# Minibinder variants against a wheat jacalin-type lectin

The target is a jacalin-type lectin domain-containing protein from wheat (Triticum), and the sequence used may be a single domain of it.

Target sequence: MSKPVKIGPWGGDGGEPRDIEYTPFALVGVAVRSGDAINGVRFTYVDTSGNLHEEEWGGSEAEKFEELLLQELEYVEEISGTYGSPPESYVTSLELVTNKGRTIRGGTAGSGGSFNVPLVSARIIGFFGAAGTTYIDSFGIYVGFAA

Starting design, a 94-residue minibinder: GTEELVARFRAFVDPLVSSPEARAEFSRIVRKFERSQRKLQENRGAYTEEQFRALIELNYNGLFDLLVQFARRHIGGGGHVELAEEIVSFIRSQ

Predicted complex (target, then binder):
Amino acid sequence: MSKPVKIGPWGGDGGEPRDIEYTPFALVGVAVRSGDAINGVRFTYVDTSGNLHEEEWGGSEAEKFEELLLQELEYVEEISGTYGSPPESYVTSLELVTNKGRTIRGGTAGSGGSFNVPLVSARIIGFFGAAGTTYIDSFGIYVGFAA
Amino acid sequence: GTEELVARFRAFVDPLVSSPEARAEFSRIVRKFERSQRKLQENRGAYTEEQFRALIELNYNGLFDLLVQFARRHIGGGGHVELAEEIVSFIRSQ
Repeated sequence: MSKPVKIGPWGGDGGEPRDIEYTPFALVGVAVRSGDAINGVRFTYVDTSGNLHEEEWGGSEAEKFEELLLQELEYVEEISGTYGSPPESYVTSLELVTNKGRTIRGGTAGSGGSFNVPLVSARIIGFFGAAGTTYIDSFGIYVGFAA
Repeated sequence: GTEELVARFRAFVDPLVSSPEARAEFSRIVRKFERSQRKLQENRGAYTEEQFRALIELNYNGLFDLLVQFARRHIGGGGHVELAEEIVSFIRSQ
């Protein structure tokens, strides 16, 4: 099994580092809390030993909550987003798209920059970045293939 | 690069696949790969050089993975299992 590839992060230098402790094998679900920016994320992944782990980063208060509980043979194949201008930027918008055409999206476009990672058969299986008590300051992805 | 690789696979696949549904699936695989390559180039500034190279490699590996699945489904599934596995071997040698 190939080691997952880390891509990113995007955003600013604030917040505290956030990463996963175990090697991810598959994403099970992901949720985004947002308003004018990305306030928080929650996700569940299975590690390479088959154990489930849940992460919850950032703020718990938001205007909008969207969640993808991935179905059988469903995986996240594309992410896009924006962030504010350095040095005080944070992630301002996110969109995640599955191979089955389902999406979650949140936030509003920022002026700092943008990112987009479209994948071909590879899939997003985990996340890392930085967060404080209100925002996701930076956000990155783990990419892998199905077993 | 990309255009030459796709042309090589199309030339290899075209004589072996006759159904309109299979040809449409092949076209979708190619378009997905081409879209991803274009988007990676358009967003090059969002990646380090190392990350960009990793994403390009992931795109080629993804294309190969989808072409293997295609060959097994549409060529092996059509009663040509040995030929499908020969095509898979060819794809993996690229």

All structures here are computed rather than measured, as is each verdict on whether an edit strengthens, weakens or maintains binding.

The binder lays helices 2 and 3 across several target strands and their adjoining loops. From helix 2, K32 and R35 form salt bridges with target E77 and E78, respectively, while S36 and K39 rest on target P118. Around the turn between the helices, A46, Y47, Q51 and L55 cover the target's I7, G8, W10, F115 and N116. Further along helix 3, L58 and N61 meet target F145, and D65 and L66 meet target S121.

Each step edits the template, meaning the best design so far.

## 1. S36L and L66Q

Together, S36L in helix 2 and L66Q in helix 3 are expected to hurt. L36 spreads over target P118, L119 and V120 but gives up serine's hydrogen bond to the P118 backbone. Q66 trades packing on target V120 and S121 for a hydrogen bond to S121. Crowding at 36 or lost hydrophobic contact at 66 could be responsible. Neither edit is kept.

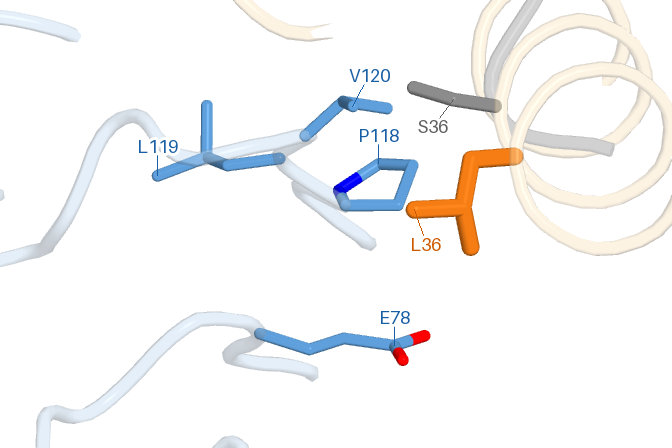
S36L beside target E78, P118, L119 and V120, with the old side chain in gray, the new one in orange and target residues in blue. Here and below, any dashes link polar atoms that lie close in one sampled model; a bond that most other predictions lack is treated as absent in the text.

## 2. Q51R

With Q51R in helix 3, predicted binding is far weaker. Glutamine lies against target I7 and hydrogen-bonds to the backbone of target G8, whereas the arginine variant cannot be placed reliably. The longer, charged side chain may be unable to reproduce that close fit. Q51 stays.

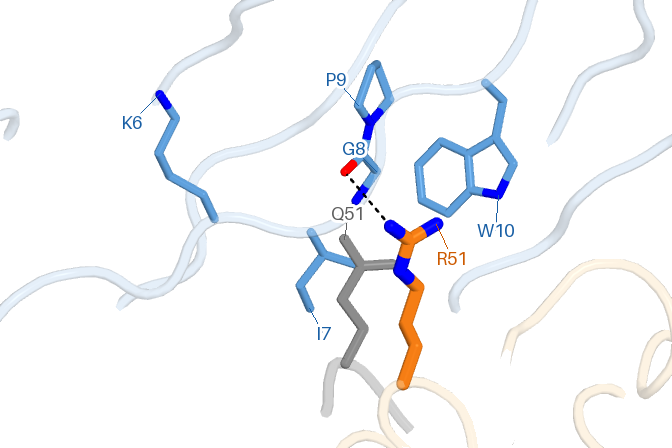
Q51R with the target stretch from K6 to W10.

## 3. L55E

L55E, also in helix 3, is predicted to be strongly deleterious. Glutamate still touches target I7, as leucine does, but binder Q51 loses its packing there. The likely cost is a charge pressed against a hydrophobic surface, and a new salt bridge from binder K39 to target E78 does not make up for it. The template keeps L55.

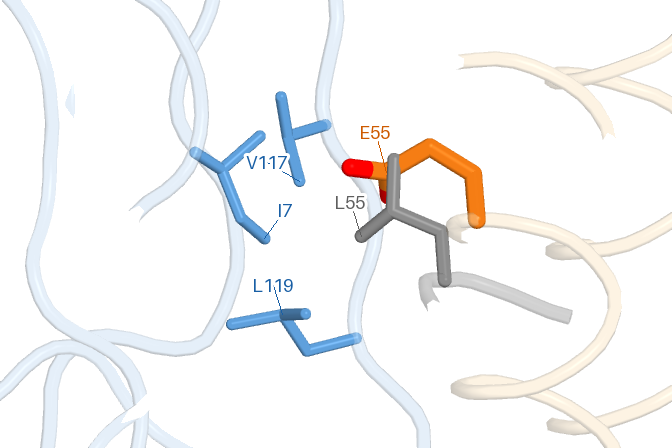
L55E near target I7, V117 and L119.

## 4. N43H

The helix 2 edit N43H is predicted to be neutral. Asparagine only grazes target F115 and N116, while the histidine ring settles against both, and binder K32 gains a hydrogen bond to the backbone of target V120. The added contact brings no evident advantage, so the template is unchanged.

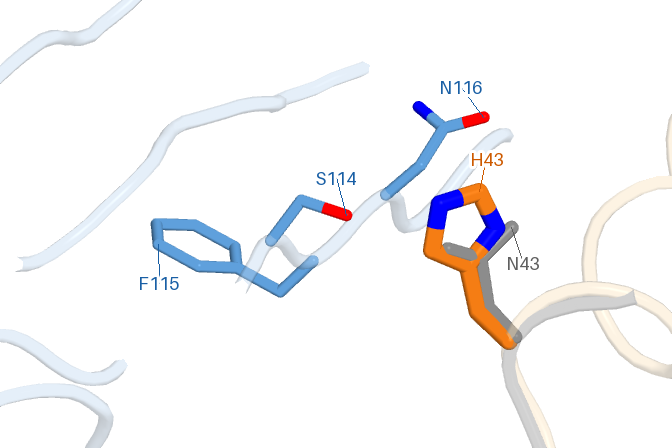
N43H alongside target S114, F115 and N116.

## 5. S36M, K39H and L40I

The variant combining S36M, K39H and L40I is expected to be a much weaker binder. In the template these helix 2 positions surround target P118, with S36 and K39 against it and L40 just within reach. The variant has no dependable binding arrangement. Bulk at 36 is a suspect shared with step 1, but neither step isolates it. All three edits are dropped.

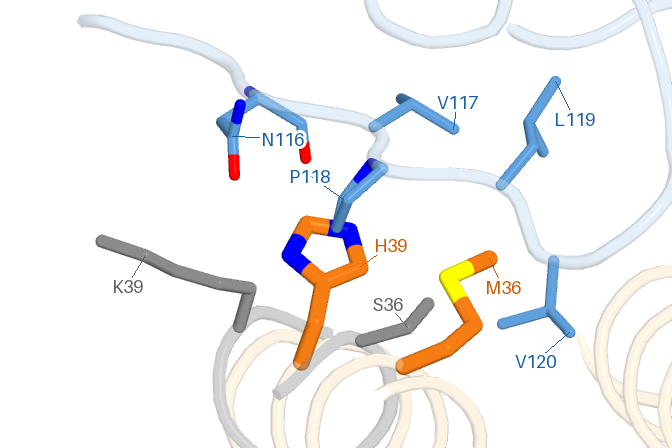
S36M and K39H with the target segment from N116 to V120.

## 6. A46V and G62M

Predicted binding is weaker with A46V at the end of helix 2 and G62M in helix 3. The binder also sits differently. A46 contacts target F115 and makes a backbone hydrogen bond to target W10, whereas V46 lies on target P118. M62 leans on target F145, which glycine scarcely reaches. The larger side chains may not fit the original arrangement, and the pair is set aside.

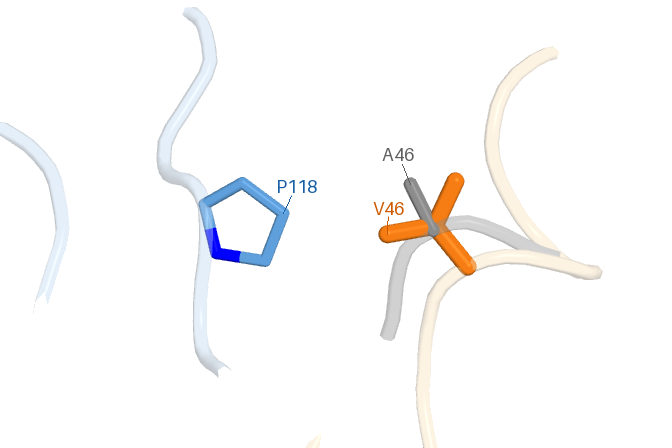
A46V near target P118, with the old binder overlaid on the new pose.

## 7. G62M

On its own, G62M is expected to hurt badly. G62 lies at the edge of contact with target V120, S121 and F145, and with methionine there no convincing complex emerges. Glycine's lack of a side chain may be what lets helix 3 approach so closely. The template retains it.

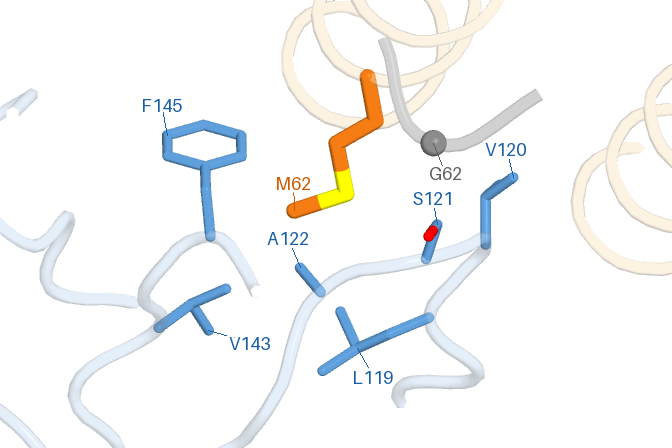
G62M among target L119, V120, S121, A122, V143 and F145.

## 8. L55F, N59T and N61E

The helix 3 edits L55F, N59T and N61E are predicted to be highly deleterious as a set. F55 reaches beyond target I7 to W10 and V117, but binder Q51 comes away from I7, as in step 3. T59, like asparagine, makes only glancing contact, and E61 remains on target F145. The ring may crowd Q51, although the other edits could also contribute. None carries forward.

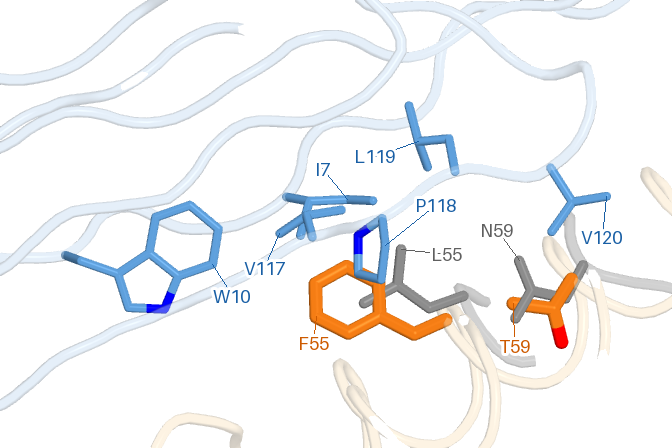
L55F and N59T with target I7, W10 and V117 through V120.

## 9. G62H

G62H gives weaker predicted binding. Histidine rests on target F145, which glycine only brushes, and the binder shifts to a different placement. Taken with the methionine variants, this suggests that the original arrangement lacks room for a large residue at 62, polar or not. The starting design remains the template.

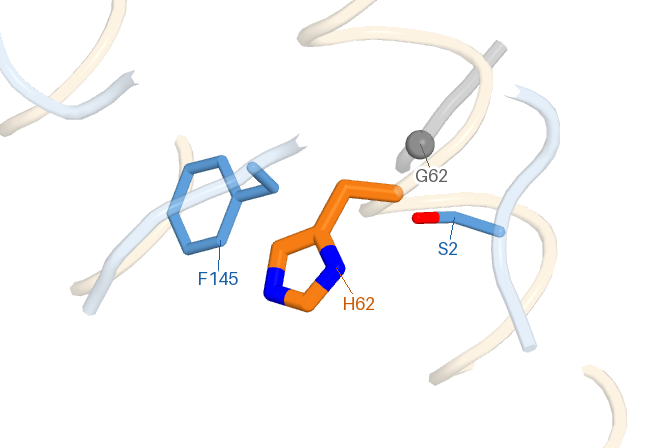
G62H near target S2 and F145, with the old binder overlaid on the new pose.

## 10. Y47F

Y47F, in the loop between helices 2 and 3, is expected to help. Tyrosine sits against target W10 and hydrogen-bonds to the backbone of target N116. Phenylalanine loses that bond but keeps W10 and adds target I7 and V117. Without the hydroxyl, the ring seems to settle more fully into this hydrophobic patch. The variant becomes the template.

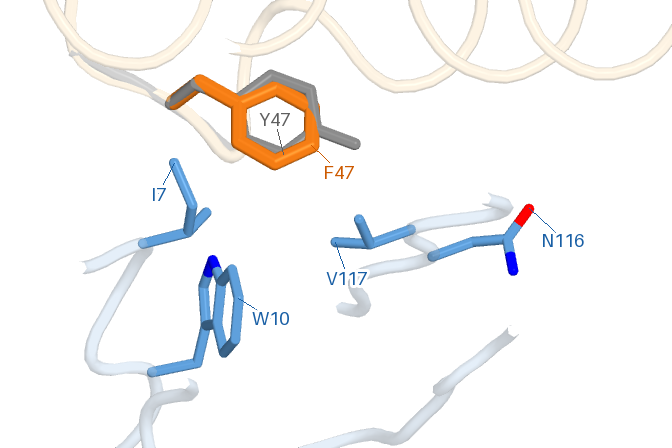
Y47F among target I7, W10, N116 and V117.

## 11. L58R, L63Q and D65H

Predicted binding is about the same after L58R, L63Q and D65H in helix 3. R58 keeps target F145, exchanges V143 for V5, and hydrogen-bonds to the target backbone at K3 and G144. Position 63 stays marginal, and H65 leaves target S121 for A146. Elsewhere, binder L40 and N59 engage target P118 as binder S36 loses its hydrogen bond there. Gains and losses may cancel, and the template stands.

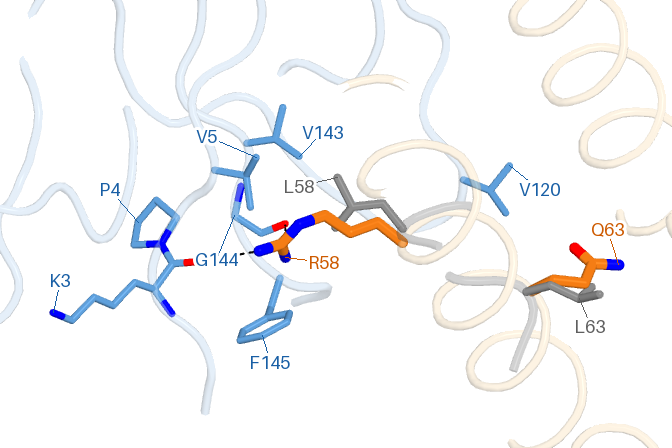
L58R and L63Q with target K3, V5, V120, V143, G144 and F145.

## 12. F47L, Q51R and D65G

Combining F47L, Q51R and D65G is expected to give a far weaker binder. The edits replace the ring on target I7, W10 and V117, the glutamine bonded to target G8, and the aspartate bonded to target S121. No reliable structure shows what takes their place. Q51R could suffice, given step 2, so the other edits cannot be judged. All are discarded.

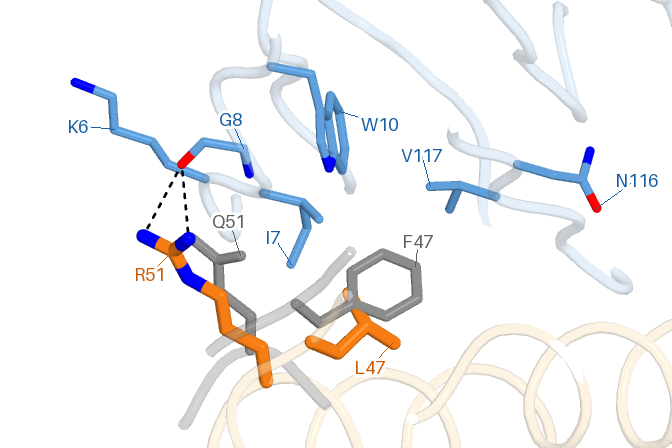
Q51R and F47L beside target I7, G8, W10, N116 and V117.

## 13. E34L and S36A

The helix 2 pair E34L and S36A is predicted to be beneficial. Position 34 makes no lasting target contact in either form. A36 stays on target P118 without serine's hydrogen bond, while binder L40 closes onto P118 and binder N59 bonds to its backbone and meets target L119.

Small, helix-favoring alanine plausibly suits this close approach. However, the same L40 and N59 contacts appear without benefit in step 11, and E34L may contribute through the binder's own fold. Both edits enter the template.

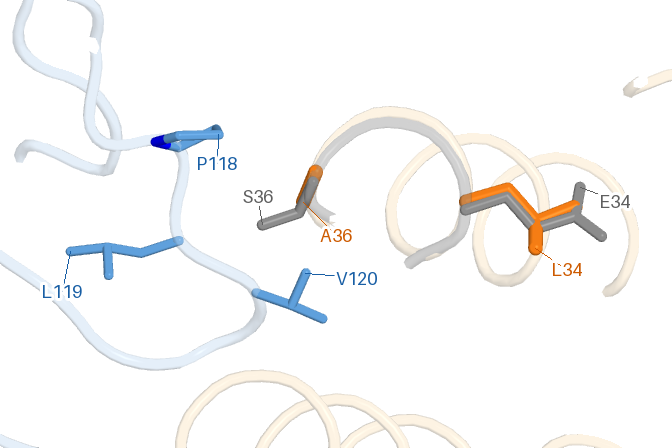
S36A and E34L with target P118, L119 and V120.

## 14. R35L

R35L in helix 2 is expected to make little difference. Arginine's salt bridge with target E78 disappears, and leucine finds no stable partner on the target. Binder K39 pairs with E78 instead, which may offset the loss. The template keeps R35.

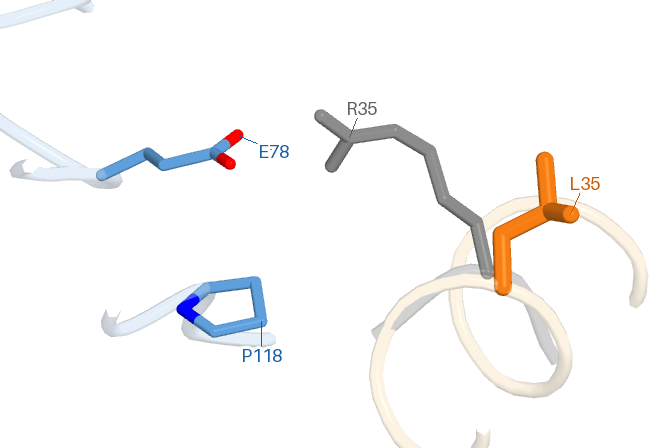
R35L near target E78 and P118.

## 15. F9A, L58I and D65N

With F9A in helix 1 and L58I and D65N in helix 3, predicted binding is stronger. Position 9 has no persistent target contact before or after. In the current template L58 touches only target F145, whereas I58 also reaches V5 and V143. N65 gives up aspartate's hydrogen bond to target S121, and binder N61 leaves F145. Broader hydrophobic packing at 58 is a plausible cause, though no variant isolates it. All three edits are kept.

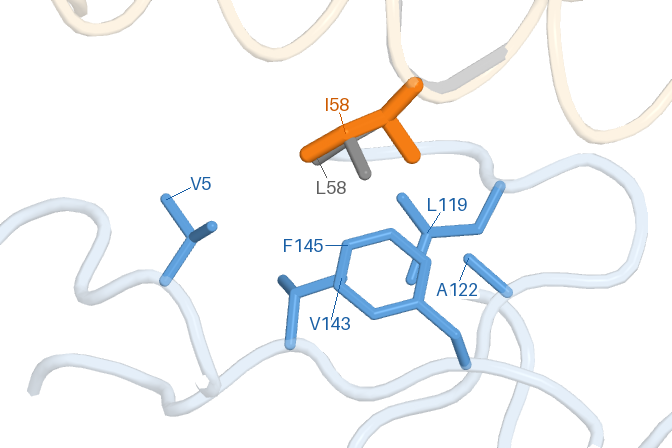
L58I among target V5, L119, A122, V143 and F145.

## What this target wants from a binder

The best design carries F9A, E34L, S36A, Y47F, L58I and D65N. It is expected to be a much stronger binder than the start, and its interface is modelled with confidence.

Final sequence: GTEELVARARAFVDPLVSSPEARAEFSRIVRKFLRAQRKLQENRGAFTEEQFRALIEINYNGLFNLLVQFARRHIGGGGHVELAEEIVSFIRSQ

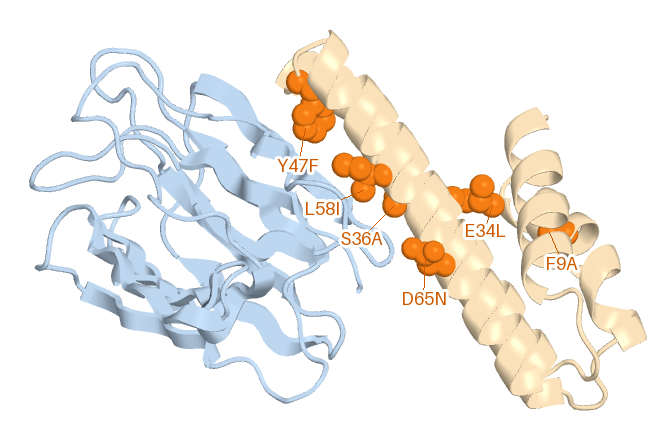
The whole final complex, with the target in pale blue, the binder in pale orange and side chains that differ from the start as orange spheres.

The predictions favor well-fitted hydrophobic side chains over the target's strands. The clearest case is phenylalanine at binder position 47, against target I7, W10 and V117, with binder L55 beside it. Isoleucine at 58 covers target V5, V143 and F145, and alanine at 36 joins binder K39 and L40 around target P118, though both choices are supported only in combination with other edits.

The favored polar contacts largely involve backbone: binder Q51 with that of target G8, binder N59 with that of target P118 and V120, and binder A46's own backbone with target W10. Binder K32 keeps its salt bridge to target E77, while the R35 salt bridge and D65 hydrogen bond appear dispensable.

On the binder, the predictions argue against arginine at 51, a negative charge at 55 and large replacements for G62, and more tentatively against bulk at 36 or 55.